# Shaping a minibinder for a RelE/ParE toxin

The target is a RelE/ParE family toxin from a type II toxin-antitoxin system of a Gemmatimonadales bacterium.

Target sequence: MARRGTGAANGYAGPPVRALGRGPQPPTERWLAVTVRFRREAVTDVALARDWYDAQSAGLGDAFMDSLEGTVDLIAALPEAFPEIAEGLRRALLGRFPYALYYRLAGGGIDVIACLHTRQSPSRWHGRP

Starting binder, 63 residues: SPQDLVAKQFDKILGEEKGVEFSSLREAEEKIAYLKRMLREHGHKFSNLIKAMINFLISENAQ

A model of the two together, with the target as the first chain:
């Protein structure tokens, strides 16, 4: 029992039809909308953590990097979602690993200042420019 | 080292010894050109973290 609609095909120009649902935007401009920058000390923090986990078990450094990537992407998507722990400074905990990212919102982007084990003193990042 | 970190990510994400190829470069200008090419050709495959590390290395080699 097939049914065929032919309404618009009869030359009828009805009211504007709302476009079908919105598709996702092309990712190129979207992933550049919020720039994430790492300070040198934060890059060193990440490299040291990754190397340490690799030394514990093969593949564990990759798992750490995957968790870190997810957290950075979440910060980029929702820069103000994570708690402010001092004036202008925010902290985002990694899932599965006892590390935190410390960042500021600056110049329309994100400045990652540190990536430290959660048992490290907060003062270790206070001296960073 | 940050260069080793990025090289390993190139191998993981792109394969075809891209990280090994990057690690073999000696001159800063070659490294910058390579990193910019990776962003241009493969940027859509990289997370915000990896792009930030690539941009960090570009800045470092330009100094």
């Amino acid at each position: 029992m097939a049914r065929r609609g032919t309404g618009a095909a009869n030359g009828y120009a009805g009211p504007p039809v709302r476009a079908l649902g919105r598709g996702p935007q092309p990712p190129t401009e979207r992933w550049l909308a919020v720039t994430v920058r790492f300070r040198r000390e934060a890059v060193t923090d990440v490299a040291l953590a990754r190397d340490w986990y690799d030394a514990q078990s093969a593949g564990l450094g990759d798992a750490f990097m995957d968790s870190l990537e997810g957290t950075v992407d979440l910060i980029a998507a929702l820069p103000e979602a994570f708690p402010e722990i001092a004036e202008g400074l925010r902290r985002a905990l990694l899932g599965r690993f006892p590390y935190a990212l410390y960042y500021r919102l600056a110049g329309g982007g994100i400045d990652v200042i540190a990536c430290l084990h959660t048992r490290q003193s907060p003062s270790r990042w206070h001296g960073r420019p | 080292s940050p260069q080793d970190l990025v090289a390993k990510q190139f191998d993981k994400i792109l394969g075809e010894e891209k990280g090994v190829e990057f690690s073999s470069l000696r001159e800063a200008e070659e490294k910058i050109a390579y990193l910019k090419r990776m962003l241009r050709e493969h940027g859509h495959k990289f997370s915000n973290l990896i792009k930030a590390m690539i941009n960090f290395l570009i800045s470092e080699n330009a100094q």

The site on the target combines strand residues V36 and F38 with helical surfaces running from R40 to R50 and from D62 to A76. Every structure and binding outcome here is computed from a model of the interface, not measured. Each candidate is built on the current lead, initially the starting binder, and compared with it.

## Helix 4 and the loop before it

Q: The binder's A52, in helix 4, rests against target V36 and F38. How does A52->P affect predicted recognition?

A: Recognition suffers badly, and the model cannot place the binder reliably. Proline lacks a backbone NH and probably distorts the helix where it meets the strand.

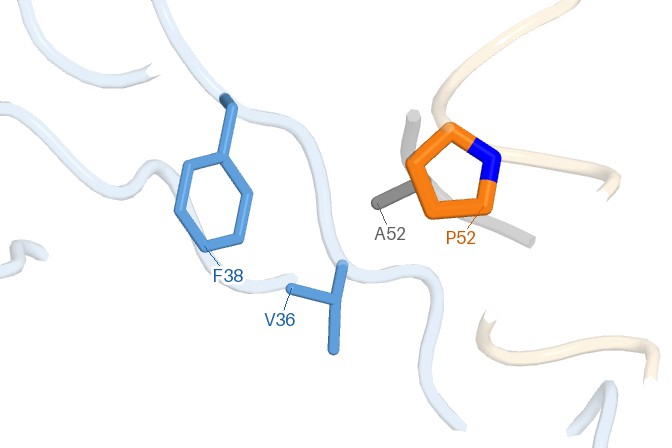
A52->P overlaid on the lead's pose near V36 and F38, with the old side chain gray, the new one orange and target residues blue. Each close-up shows one of several predicted models, with close polar atoms joined by dashes; some don't hold up in repeat predictions, and the text doesn't count them.

Q: Binder loop residue S47 lies against target E69. Is the S47->K candidate predicted to bind less well than the current lead?

A: Yes, far less well, with no dependable placement. Lysine might seem a natural partner for glutamate, but this spot may lack room for it.

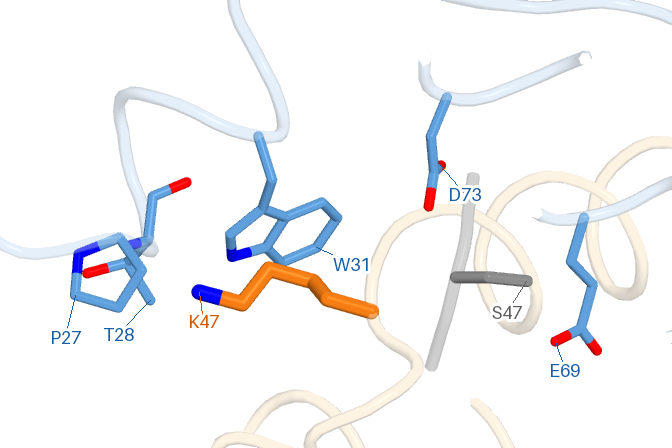
S47->K overlaid on the lead's pose near target E69 and D73.

Q: The binder's L49, in helix 4, nestles among target F38, L68, E69 and V72. Would you call L49->E a predicted gain or loss?

A: A large loss, and the binding geometry becomes uncertain. A negative charge is probably costly in a mostly nonpolar pocket beside another glutamate.

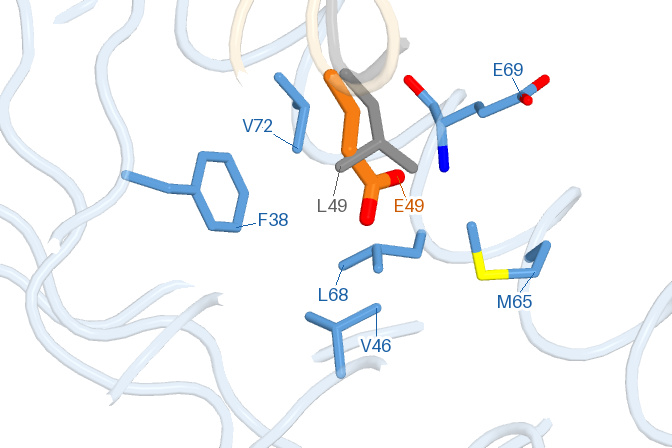
L49->E overlaid on the lead's pose among target F38, L68, E69 and V72.

Q: Back at the binder's S47, beside target E69, is S47->W expected to bind more tightly or more loosely?

A: Much more loosely, with no trustworthy pose. Tryptophan and lysine differ in chemistry but are both far larger than serine, which suggests crowding.

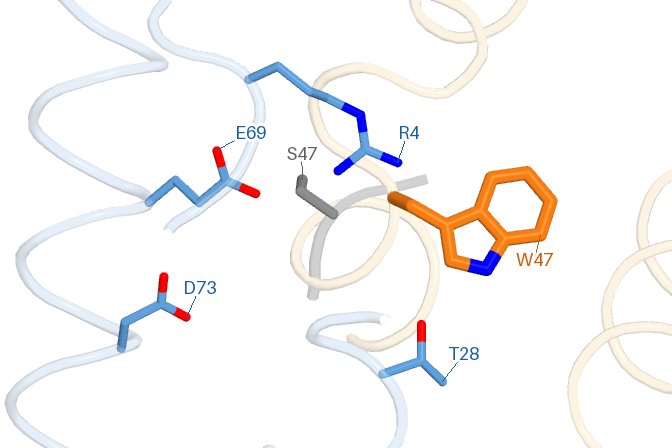
S47->W with target T28, E69 and D73.

Q: The binder's K51, in helix 4, leans on target W31. What does K51->V do to predicted recognition?

A: Recognition looks essentially the same. Valine keeps no consistent contact with the target, so the touch on W31 seems dispensable.

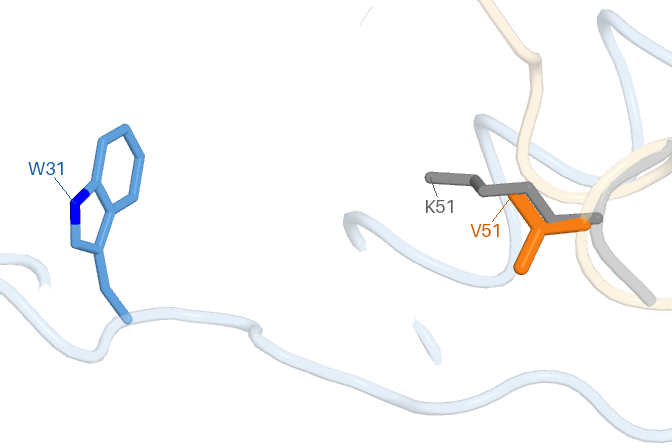
K51->V with target W31.

## Contacts from helices 1 and 4

Q: The binder's K12, in helix 1, forms a salt bridge with target D66. Does K12->H weaken predicted binding?

A: Yes, greatly, and no reliable pose emerges. Histidine is shorter and mostly uncharged, so it may suit this acidic surface poorly.

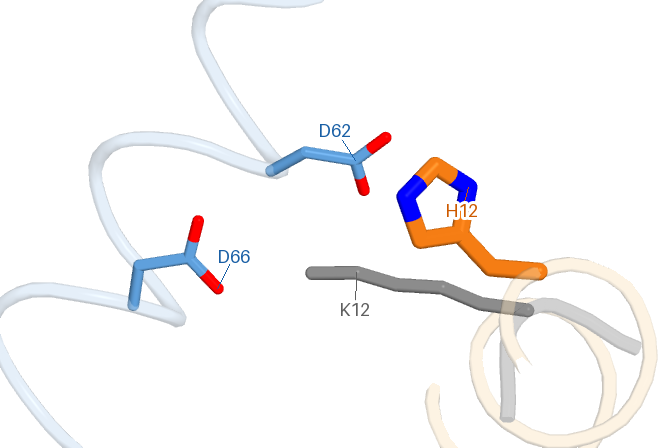
K12->H overlaid on the lead's pose near target D62 and D66.

Q: Returning to the binder's K51 and its contact with target W31, is K51->I a gain or a loss in the model?

A: Seemingly a wash. Isoleucine also loses W31, while binder L5 reaches target R50 and binder S47 hydrogen-bonds to E69. The lead is still the starting binder.

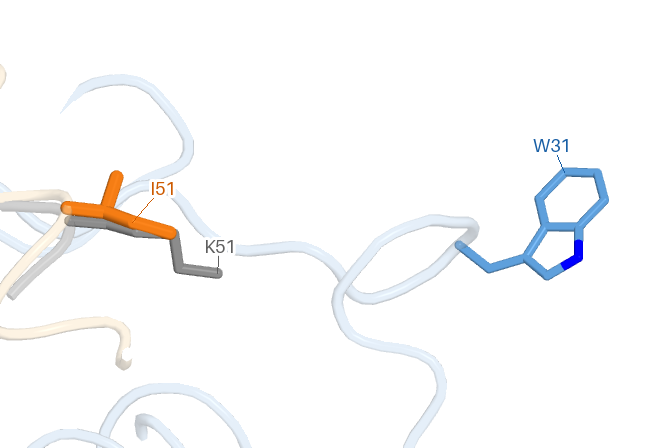
K51->I with target W31.

Q: The binder's N48, at the start of helix 4, hydrogen-bonds to target D73, partly through backbone. Is N48->P predicted to bind more tightly or more loosely?

A: More tightly, and it becomes the current lead. Proline gives up those bonds and rests on target A76. Binder D4 gains a salt bridge to target R50, binder L5 touches R50, and binder S47 hydrogen-bonds to E69. Proline fits well at the beginning of a helix, and its rigidity may steady this segment.

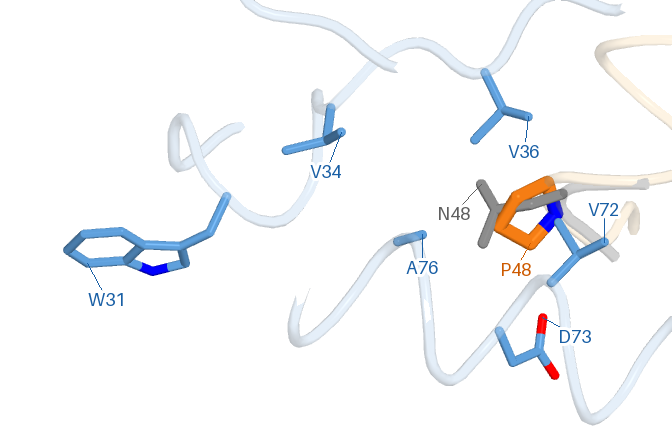
N48->P with target V72, D73 and A76.

## Helix 3 and the binder's N-terminus

Q: The binder's K36, in helix 3, has no lasting contact with the target. How does K36->I affect predicted recognition?

A: Recognition suffers severely. Isoleucine makes no steady contact either, and the bridge from binder D4 to target R50 disappears. The contacts do not explain so large a drop; an effect on the binder's fold is possible.

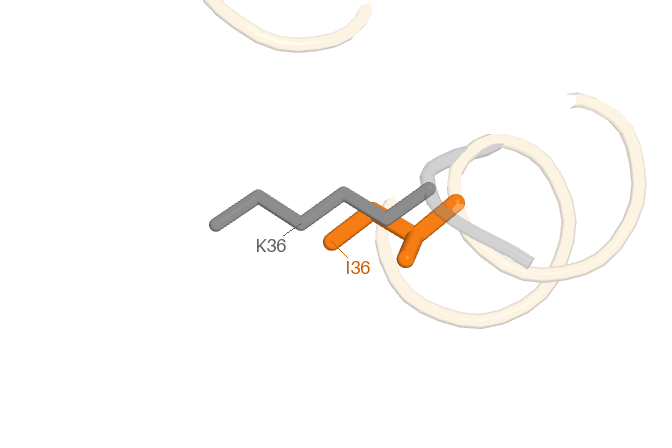
K36->I, with no target residue close enough to draw.

Q: The binder's P2, in helix 1, sits against target V43. Is P2->S expected to bind less well than the current lead?

A: No, about as well. Serine only grazes V43, and the D4 bridge to R50 is lost here too, so neither interaction appears essential.

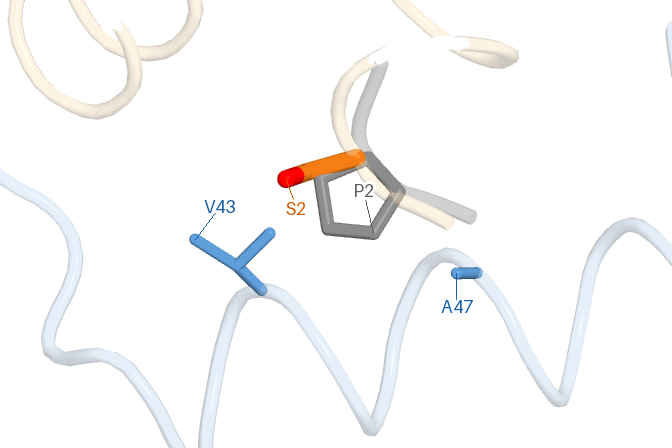
P2->S with target V43 and A47.

## Around target E69 and M65

Q: In the current lead, binder S47 both touches and hydrogen-bonds to target E69. Is S47->Y a predicted gain or loss?

A: A heavy loss, leaving the binder's position unresolved. Tyrosine keeps a hydroxyl but carries it on a bulky ring, again suggesting a lack of space.

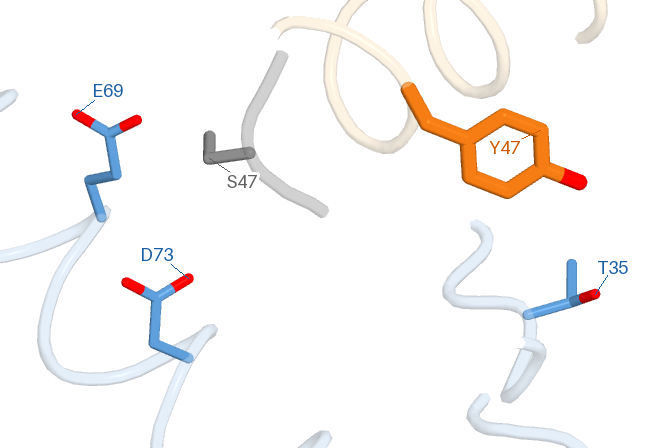
S47->Y overlaid on the lead's pose near target E69 and D73.

Q: Binder L49 still fills the pocket of target F38, L68, E69 and V72. Does the model have L49->Y binding more tightly or more loosely?

A: Far more loosely, and it finds no convincing arrangement. The rigid ring and polar tip probably fit poorly where leucine sits.

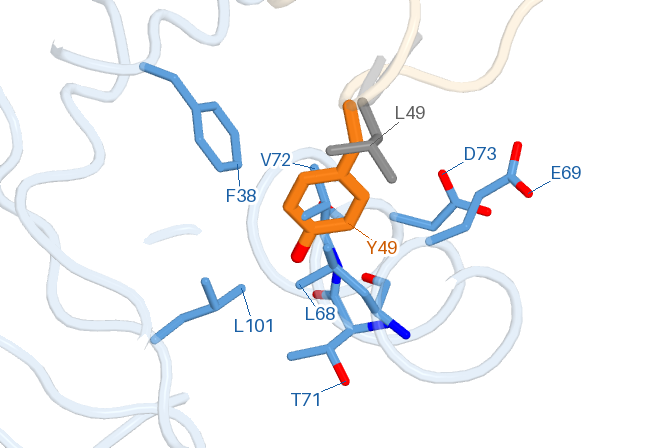
L49->Y overlaid on the lead's pose among target F38, L68, E69 and V72.

Q: The binder's L5, in helix 1, contacts target A47, R50 and M65. What effect does L5->W have on predicted recognition?

A: Recognition improves, and the current lead is now N48->P + L5->W. Tryptophan lies against R50 and M65, where its broad ring plausibly suits both arginine and methionine. Binder K8 gains a salt bridge to target D62, while the bridges from binder D4 to R50 and K12 to D66 go. The K12 bridge is thus dispensable here, so its loss may not fully explain the histidine result.

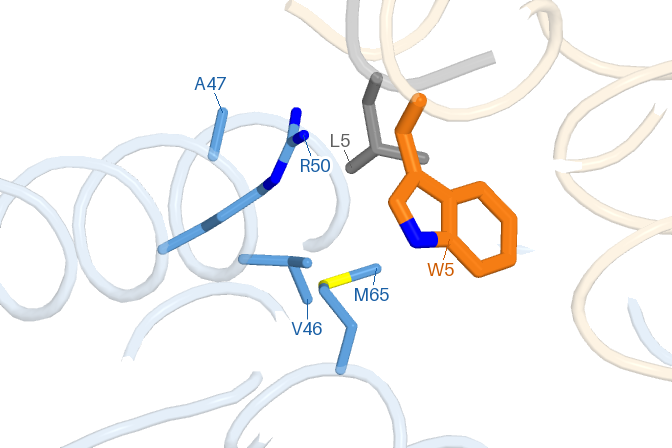
L5->W with target A47, R50 and M65.

## Helices 2 and 4 and the loop

Q: The binder's G19, in helix 2, makes no regular contact with the target. Does G19->A lower predicted binding?

A: No, it binds about as well. Alanine also stays clear of the target, and any help it gives the helix does not show.

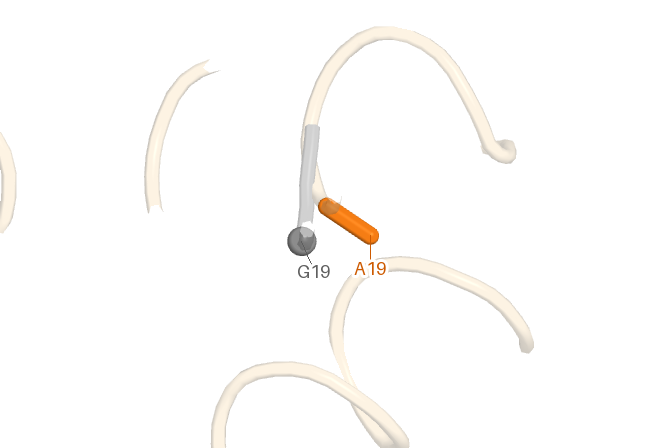
G19->A, with no target residue near enough to draw.

Q: The binder's M53, in helix 4, covers target F38 and V43. Is M53->I a computed gain or loss?

A: Seemingly neither. Isoleucine only brushes those residues, so this nonpolar position appears to tolerate a looser fit.

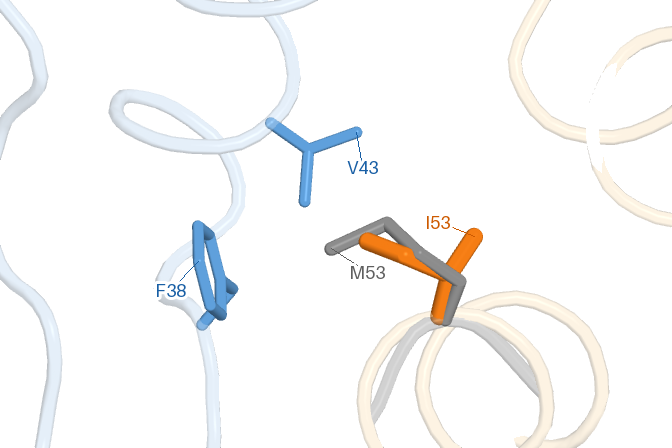
M53->I with target F38 and V43.

Q: The binder's I50, in helix 4, just skims target E69. Is I50->L predicted to bind more tightly or more loosely?

A: Neither; it binds about as well. Leucine loses that faint contact, which probably contributes little. None of these neutral mutations is carried forward.

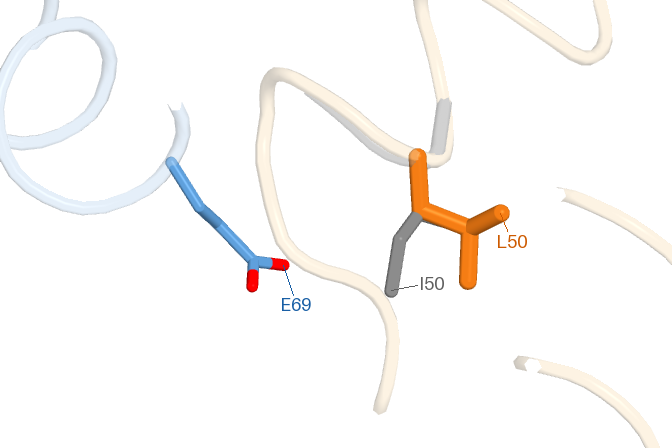
I50->L with target E69.

Q: Binder S47 retains its hydrogen bond to target E69. How does S47->H affect predicted recognition?

A: Recognition suffers greatly. Histidine hydrogen-bonds to the E69 backbone and to D73, and touches E69 and V72, but the binder shifts. Its P2 leaves target V43, P48 leaves A76, and L49 trades V72 for M65. A larger residue here apparently displaces the binder at a cost that new bonds do not repay.

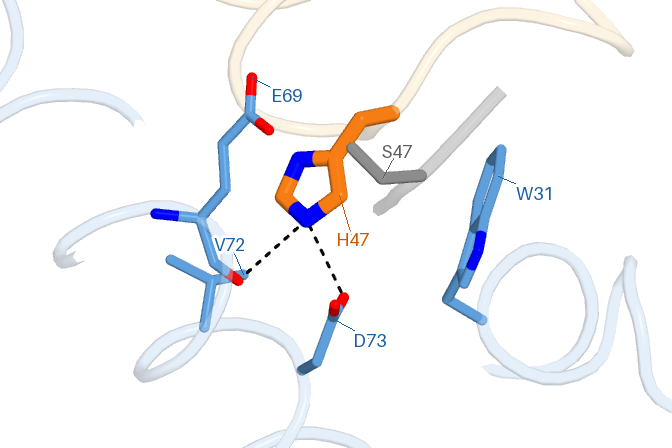
S47->H with target E69, V72 and D73.

Q: Binder L49 remains among target F38, L68, E69 and V72. Is L49->I expected to bind less well than the current lead?

A: Yes, less well. Isoleucine exchanges V72 for V46 and the pose moves, taking binder A52 off target V36, P48 off A76 and P2 off V43. Even a side chain of equal size, branched differently, seems to misfit this pocket.

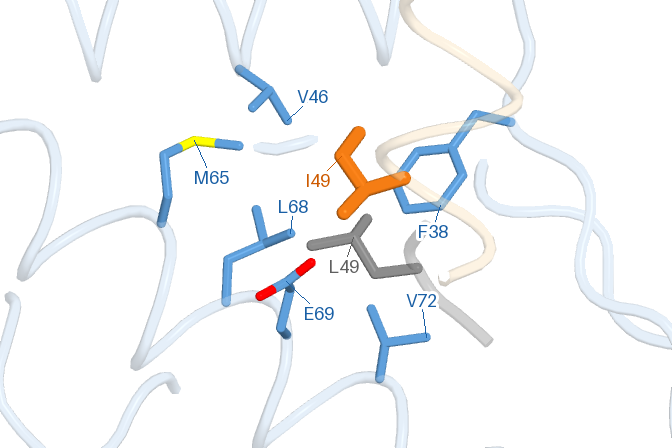
L49->I with target F38, V46, L68, E69 and V72.

## What the target asks of a binder

The best design carries N48->P + L5->W. Its predicted binding is far better than the starting binder's, and its interface is modelled with confidence.

Final sequence: SPQDWVAKQFDKILGEEKGVEFSSLREAEEKIAYLKRMLREHGHKFSPLIKAMINFLISENAQ

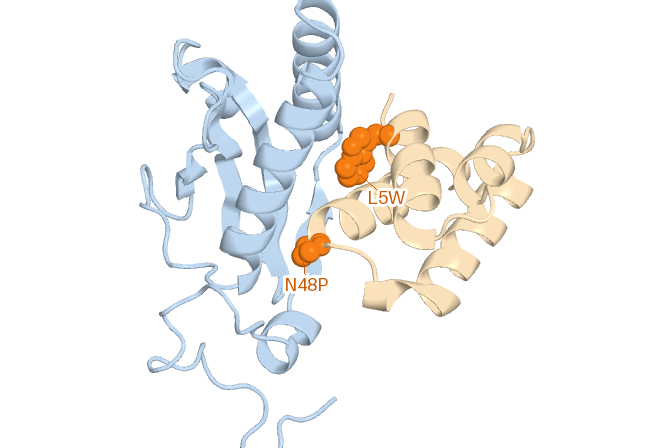
The final complex, with the target pale blue, the binder pale orange and the mutated side chains as orange spheres.

The predictions favor a nonpolar face on binder helix 4, with leucine at 49 in the pocket of target F38, L68 and V72, and alanine at 52 against V36 and F38. Leading into it, they favor a small serine at 47 bonding to target E69 and proline at 48 against A76. On helix 1, they favor tryptophan at 5 across target R50 and M65.

Binder F56 on target R40 and V43, and the salt bridges from binder E60 to R40 and K8 to D62, also belong to the interface, though these binder residues are never varied. Binder positions 2, 19, 50, 51 and 53 tolerate the mutations tried.

The predictions argue against bulk at binder position 47, a changed charge or shape at 49, proline at 52, histidine at 12 and isoleucine at 36. Overall, they favor side chains that fit without displacing helix 4, even at the price of a hydrogen bond or salt bridge.